# Fitting a Nanobody to a Basic, Ridged Surface on a PilZ Domain

The target is a PilZ domain-containing protein from Myxococcia; many PilZ domains bind the bacterial messenger cyclic di-GMP. The site poses a mixed chemical problem. Greasy side chains on its strands sit among many arginines and lysines, with a few acidic and small polar residues at the edges. A binder has to cover the greasy parts while answering the charges around them.

The structures and outcomes here are all computed, not measured, so experiments could tell a different story. The binder is a nanobody, and both chains are numbered sequentially from their first residue.

Target sequence: MAYHLRKRRKAPRAPLNRPVQLQAGKHKLVCRGIEVGSGGMSLWSEKTFKPDTMVTVSFTLPASATTITAMARVAWCRQPASGRSLGRLGLQFVALSREERQGIRSFVNRLAKNYRDLHILLSMNKWKMDKLQQLARRANLDSYRDVQDLKKRVAKAMDGFRV

Starting nanobody: QVQLVESGGGLVQAGGSLRLSCGASGTDISTWEMGWYRQASGKQRELVASIDSEGSTNYADSVKGRFTISRDNAKNTVYLQMNSLKPEDTAVYYCKAIDYGDDYAVAYWGQGTQVTVSS

In silico complex, binder last:
Amino acid sequence: MAYHLRKRRKAPRAPLNRPVQLQAGKHKLVCRGIEVGSGGMSLWSEKTFKPDTMVTVSFTLPASATTITAMARVAWCRQPASGRSLGRLGLQFVALSREERQGIRSFVNRLAKNYRDLHILLSMNKWKMDKLQQLARRANLDSYRDVQDLKKRVAKAMDGFRV
Amino acid sequence: QVQLVESGGGLVQAGGSLRLSCGASGTDISTWEMGWYRQASGKQRELVASIDSEGSTNYADSVKGRFTISRDNAKNTVYLQMNSLKPEDTAVYYCKAIDYGDDYAVAYWGQGTQVTVSS
């Protein structure tokens, strides 16, 4: 099961915790990104969509002013658990410029390296808190609650970086 | 029970200002995404402004430069300062709160407050 799921992606993905504007026909939504890679992304969503629905998404990567606009196909949709819960959407990019694709790859590669450095530090028996905070900042994790929270978030994201 | 209560709406002349408040109870919103939405009569509800737990903001193009969202986590309250109001800003304004957890994300809405801008 886990082996099968890991092999379905062509490219690694990085956490994306930023607004994503989604347009489906005449309807516009603002969703929250979960993760992004050069092949696609996933979002929290209040609305559900059938697989193969075509959408347009617009978003920025952390530390970038450039808006990425992509056409995507809904690959899967996960229903909310309750009436107040948000669902999840998986999108596969259909049209993405060469520059935008490379920008996403560079972001993913840089963040993967930052997470790996943080993971190595967290695996040590001793480390300084200022170094931990420095590495967490580089990984966009500087608002963690405690070290156990940070370890959990790093471990979860490391699976998404693998191909 | 999470509750969001908007206040500060009313009737104001074009060019005027209003400050909306959204008081939260039943939870600490310091780690939540907060936002203001509006719905004019006969139109779909649209995002006006949002602010995440780190203070990063997003604005609709139609209000950029005129409206400011802010949060006061000590008072468990979110504000929308609305300046240079236009008749097209007339709508019911809703507070929204989203708790983005690891496995779940949950959204809450306030009841809304009416803002009417006369020419």

At the start, the binder's CDR3 supplies most of the contacts. Its Tyr100 packs against the target's Arg32 and Trp44, its Ala105 against Trp44 and Leu86, and its Lys96 pairs with the target's Glu46. From CDR1, the binder's Glu33 forms a salt bridge with the target's Arg32.

## The far stretch of CDR3

Round 1 combines D103T and A107H, both in CDR3. Predicted binding is weaker, so the template stays as it is. In the template, backbone hydrogen bonds link Asp103 to the target's Arg88 and Ala107 to its Arg84; with the mutations, the model settles on no reliable arrangement. Histidine's greater bulk may be a problem, but the pair cannot be separated.

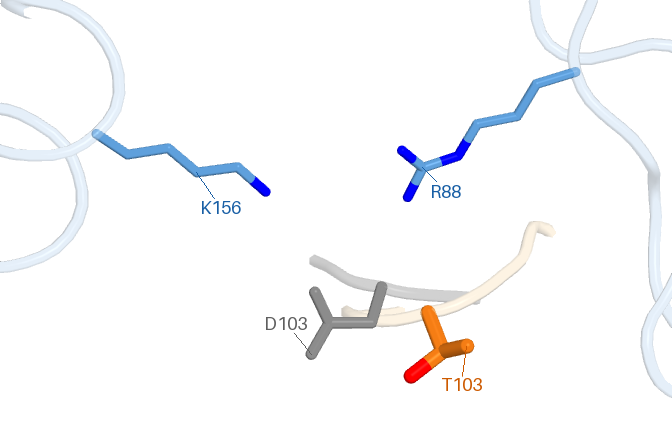
D103T, with the target's Arg88 and Lys156; the old side chain is gray, the new one orange and the target's residues blue. These views use one predicted model apiece and draw its polar contacts as dashes; the text counts only contacts that most of the models share.

Round 2 tests A105M. Predicted affinity decreases, and the template is kept. Ala105 packs on the target's Trp44 and Leu86 and shares a backbone-to-backbone hydrogen bond with Leu86. No dependable pose emerges for Met105, perhaps because the longer side chain is too large for this spot.

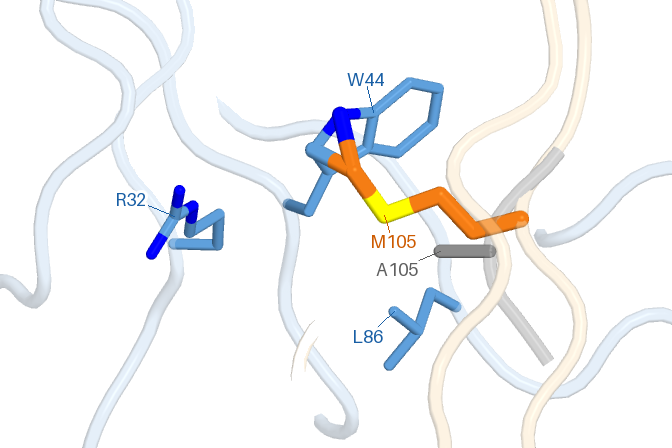
A105M, with the target's Arg32, Trp44 and Leu86.

Round 3 tries Y104E. Predicted binding is stronger, and Glu104 enters the template. Tyr104 had packed on the target's Ala81; Glu104 instead packs on Ser85 and hydrogen-bonds to it. A polar, charged side chain probably suits the small polar serine better than a large aromatic one does.

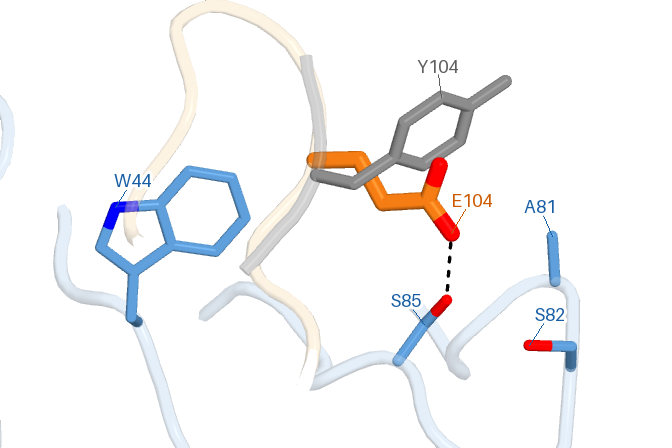
Y104E, with the target's Trp44, Ala81, Ser82 and Ser85.

Round 4 shortens that side chain with E104D. Predicted affinity is essentially unchanged, so the template keeps Glu104. Asp104 retains the hydrogen bond to the target's Ser85 but loses the packing. The shared negative charge may matter more here than the small difference in length.

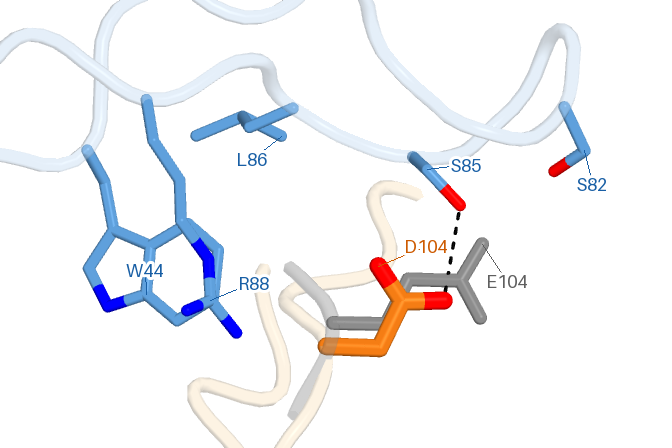
E104D, with the target's Trp44, Ser82, Ser85, Leu86 and Arg88.

## Position 100 and its neighbours

Round 5 pairs Y100Q with D102E. Predicted binding is much weaker, and neither mutation is kept. Tyr100 packs on the target's Arg32 and Trp44, while Asp102 makes only slight contact with Trp44, Arg88 and Lys156. The new pair yields no trustworthy pose. Losing the aromatic ring is a likely cause, though this round alone cannot show which mutation does the harm.

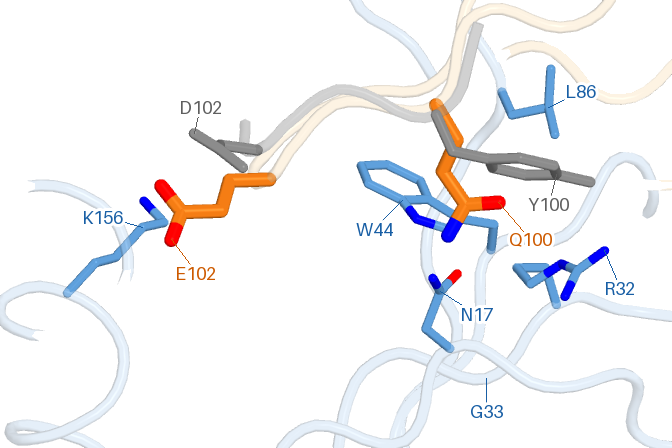
Y100Q and D102E, with the target's Asn17, Arg32, Gly33, Trp44, Leu86 and Lys156.

Round 6 makes Y100Q alone. Predicted affinity again falls sharply, and the template is unchanged. This isolates the glutamine: it is enough by itself to cost the design its reliable pose and the packing on the target's Arg32 and Trp44. Glutamine is polar but has no ring to offer the tryptophan.

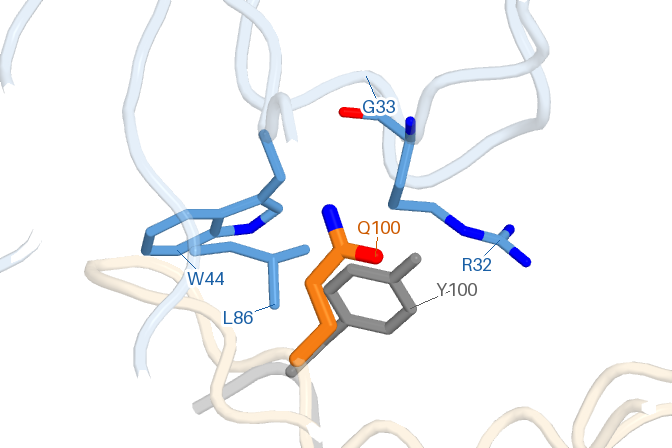
Y100Q, with the target's Arg32, Gly33, Trp44 and Leu86.

Round 7 brings together Y100L and A105Q. Predicted binding is far weaker, and the template stands. Both positions touch the target's Trp44, and Ala105 also contacts Leu86; neither replacement is placed with confidence. Leucine is greasy but not aromatic, which may be part of the trouble, although glutamine at 105 could contribute too.

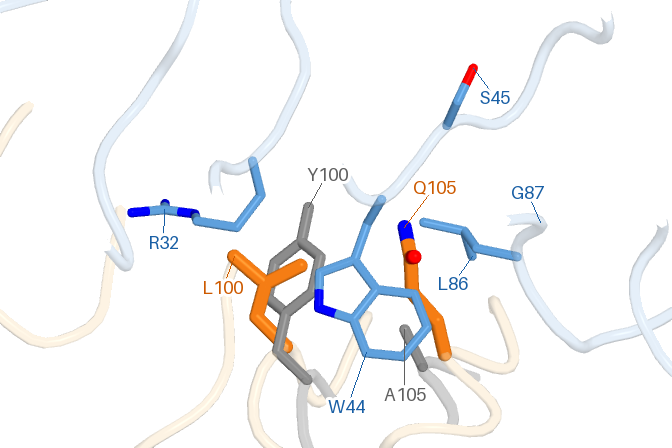
Y100L and A105Q, with the target's Arg32, Trp44, Ser45, Leu86 and Gly87.

Round 8 joins Y100W to N58I, the latter in CDR2. Predicted affinity drops substantially, so both are set aside. Asn58 has only a glancing contact with the target's Val30, whereas Tyr100 packs on Arg32 and Trp44. Tryptophan keeps an aromatic character but is larger than tyrosine, so size may count as well. The accompanying N58I leaves that uncertain.

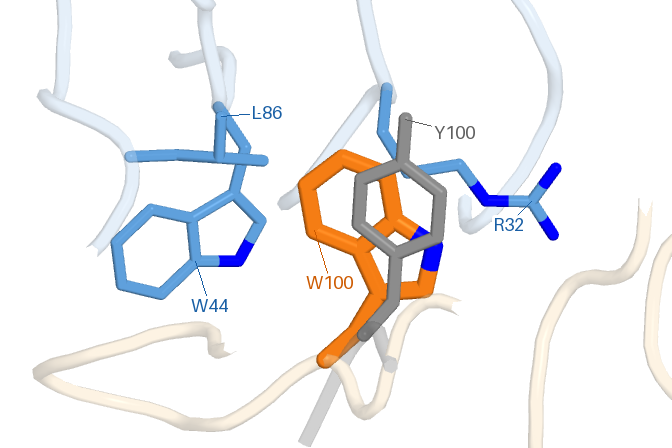
Y100W, with the target's Arg32, Trp44 and Leu86.

Round 9 tests Y100I by itself. Predicted binding is much weaker, and Tyr100 remains in the template. The contacts with the target's Arg32 and Trp44 are not replaced by any confident alternative. Isoleucine, like leucine, is greasy without being aromatic, and that seems insufficient here.

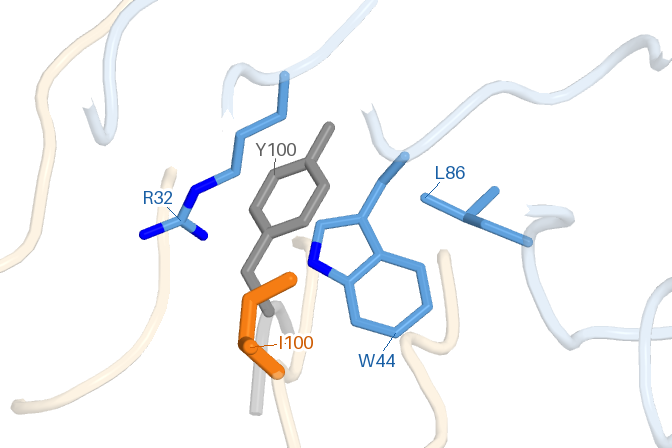
Y100I, with the target's Arg32, Trp44 and Leu86.

## The CDR2 edge and the middle of CDR3

Round 10 introduces S56I in CDR2 and D99N in CDR3. Predicted affinity increases, and both mutations are carried forward. Ser56 had no steady contact, while Ile56 packs on the target's Pro19, a plausible gain from pairing two greasy side chains. Residue 99 has no steady contact before or after. Elsewhere, the binder's Asp102 now forms a salt bridge with the target's Lys152. The credit cannot be divided between the two mutations.

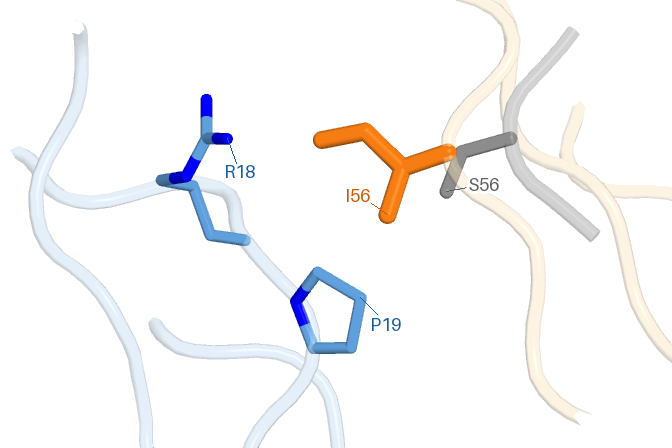
S56I, with the target's Arg18 and Pro19.

Round 11 pairs N58F in CDR2 with D102T in CDR3. Predicted binding is stronger, and both join the template. Asn58 had hydrogen-bonded to the target's Gln21; Phe58 packs on Gln21 and Val30. Thr102 gives up Asp102's salt bridge with Lys152, but packs on Lys152 and Lys156 and keeps the backbone hydrogen bond to Lys156. The larger greasy surface at 58 may compensate for the lost charge pair, but the two effects are not isolated.

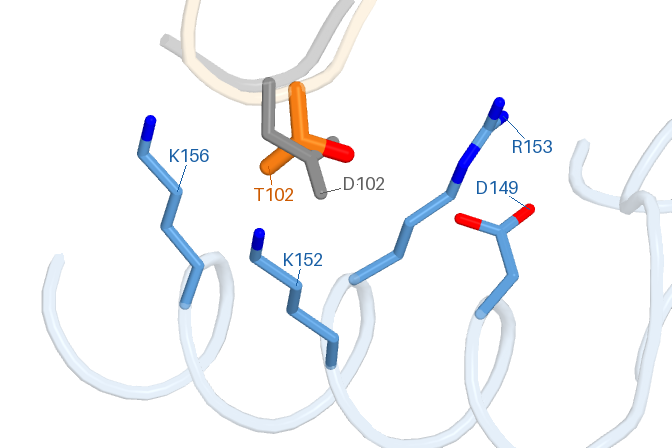
D102T, with the target's Asp149, Lys152, Arg153 and Lys156.

Round 12 combines I98L and G101R in CDR3. Predicted affinity decreases greatly, and the template does not change. Ile98 packs on the target's Leu86, and Gly101 lies lightly against Trp44. Neither replacement has a dependable pose. Arginine is far bulkier than glycine and could be hard to fit, but the leucine cannot be cleared of blame.

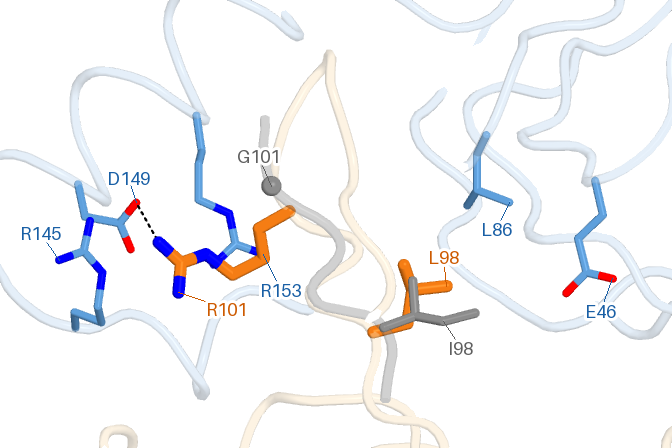
I98L and G101R, with the target's Glu46, Leu86, Arg145, Asp149 and Arg153.

Round 13 tries D103N with A105I. Predicted binding is far weaker, leaving the template as before. Asp103 now forms salt bridges with the target's Lys152 and Lys156 besides its backbone hydrogen bond to Arg88; Ala105 still contacts Trp44 and Leu86. The mutated pair finds no confident arrangement. Asparagine's lack of charge is one possible reason, though the bulkier isoleucine changes at the same time.

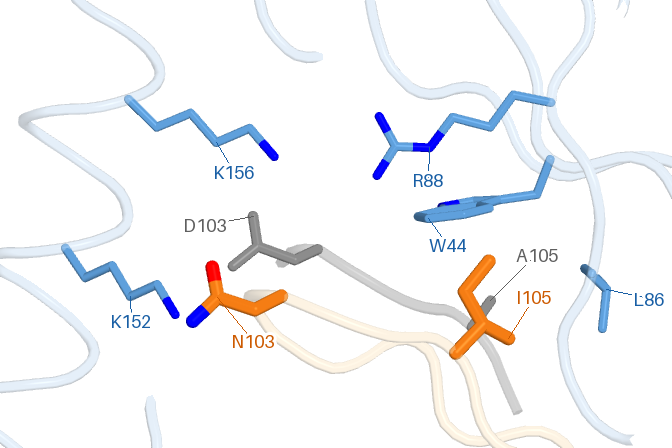
D103N and A105I, with the target's Trp44, Leu86, Arg88, Lys152 and Lys156.

## Position 54 in CDR2

Round 14 makes E54R. Predicted affinity increases, and Arg54 becomes part of the template. Glu54 had little more than a light touch on the target's Arg18. Arg54 hydrogen-bonds to Asn140 and to the backbone of Asn17, and packs on Asp142, whose opposite charge probably helps. It also lies near Arg32, a like charge. Around it, the binder's Thr31 packs on Ser143, Tyr100 gains a backbone hydrogen bond to Arg153, and Thr102 gains one to Lys152. Ile56 loses its packing on Pro19.

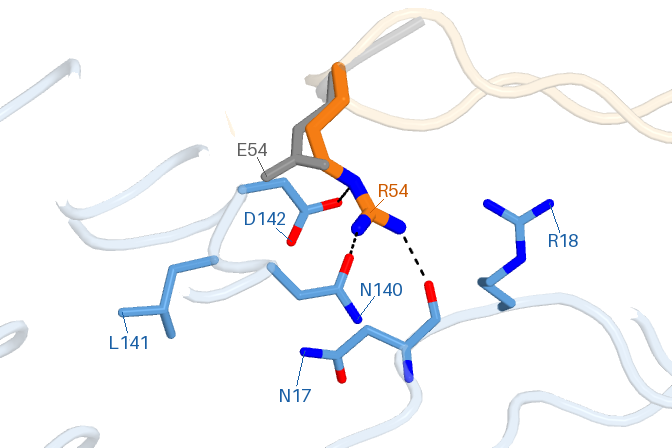
E54R, with the target's Asn17, Arg18, Asn140, Leu141 and Asp142.

Round 15 tests R54M. Predicted binding is weaker, so Arg54 stays. Met54 only grazes the target's Asn17 and Arg32. Ile56 regains its packing on Pro19, and the binder's Asp61 forms a salt bridge with Lys28, but Thr102 loses its hydrogen bond to Lys152. Methionine is uncharged and cannot replace arginine's hydrogen bonds, a likely reason for the decline.

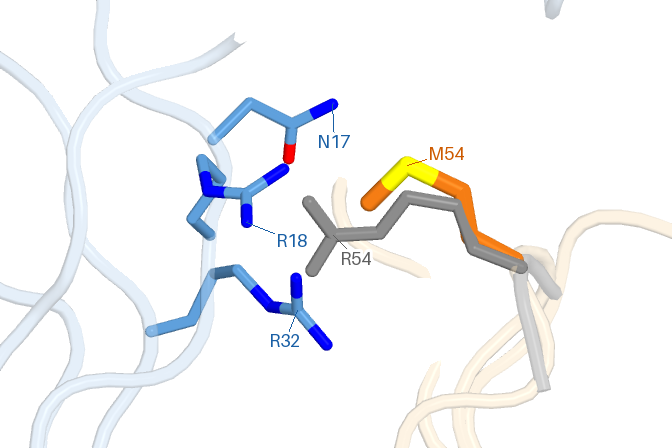
R54M, with the target's Asn17, Arg18 and Arg32.

The best design is therefore the template from round 14, carrying Y104E, S56I, D99N, N58F, D102T and E54R. Its predicted binding is much stronger than the starting nanobody's.

Final nanobody: QVQLVESGGGLVQAGGSLRLSCGASGTDISTWEMGWYRQASGKQRELVASIDSRGITFYADSVKGRFTISRDNAKNTVYLQMNSLKPEDTAVYYCKAINYGTDEAVAYWGQGTQVTVSS

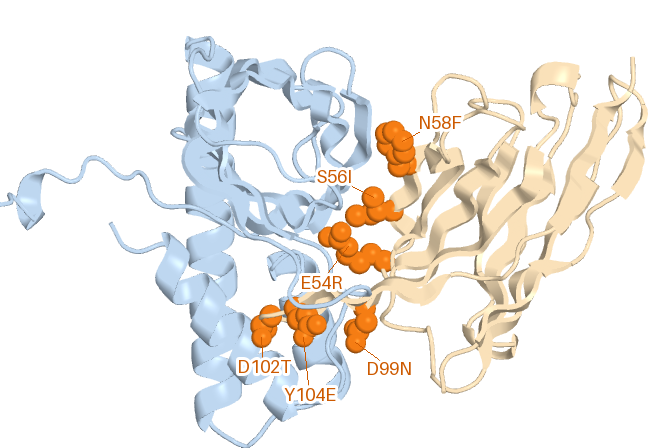
The whole final complex, with the target in pale blue, the binder in pale orange and the side chains that differ from the start as orange spheres.

## What this target wants from a binder

The predictions most clearly favor tyrosine at binder position 100, against the target's Arg32 and Trp44. Glutamine and isoleucine each fail alone; leucine and tryptophan also fare badly, but with other mutations present. Aromaticity and size both appear to matter.

At position 105, they favor small alanine beside Trp44 and Leu86. Methionine alone weakens predicted binding, and glutamine and isoleucine appear only in poorer combinations. Bulk is best avoided there.

Position 104 favors an acidic side chain near the target's Ser85, with glutamate and aspartate nearly equivalent. Position 54 favors arginine, which can reach Asn17, Asn140 and Asp142; neither glutamate nor methionine does as well.

Other lessons are more tentative. Phenylalanine at 58 and threonine at 102 work together, as do isoleucine at 56 and asparagine at 99, but their separate contributions are unknown. Asp103 makes promising contacts with the target's basic residues, and its replacements came only in weaker pairs. Changes at 98, 101 and 107 also call for caution, since each was tried only in a losing pair. Finally, the binder's Glu33 and Lys96, never varied, keep their predicted salt bridges with the target's Arg32 and Glu46, so preserving those charges is a sensible default.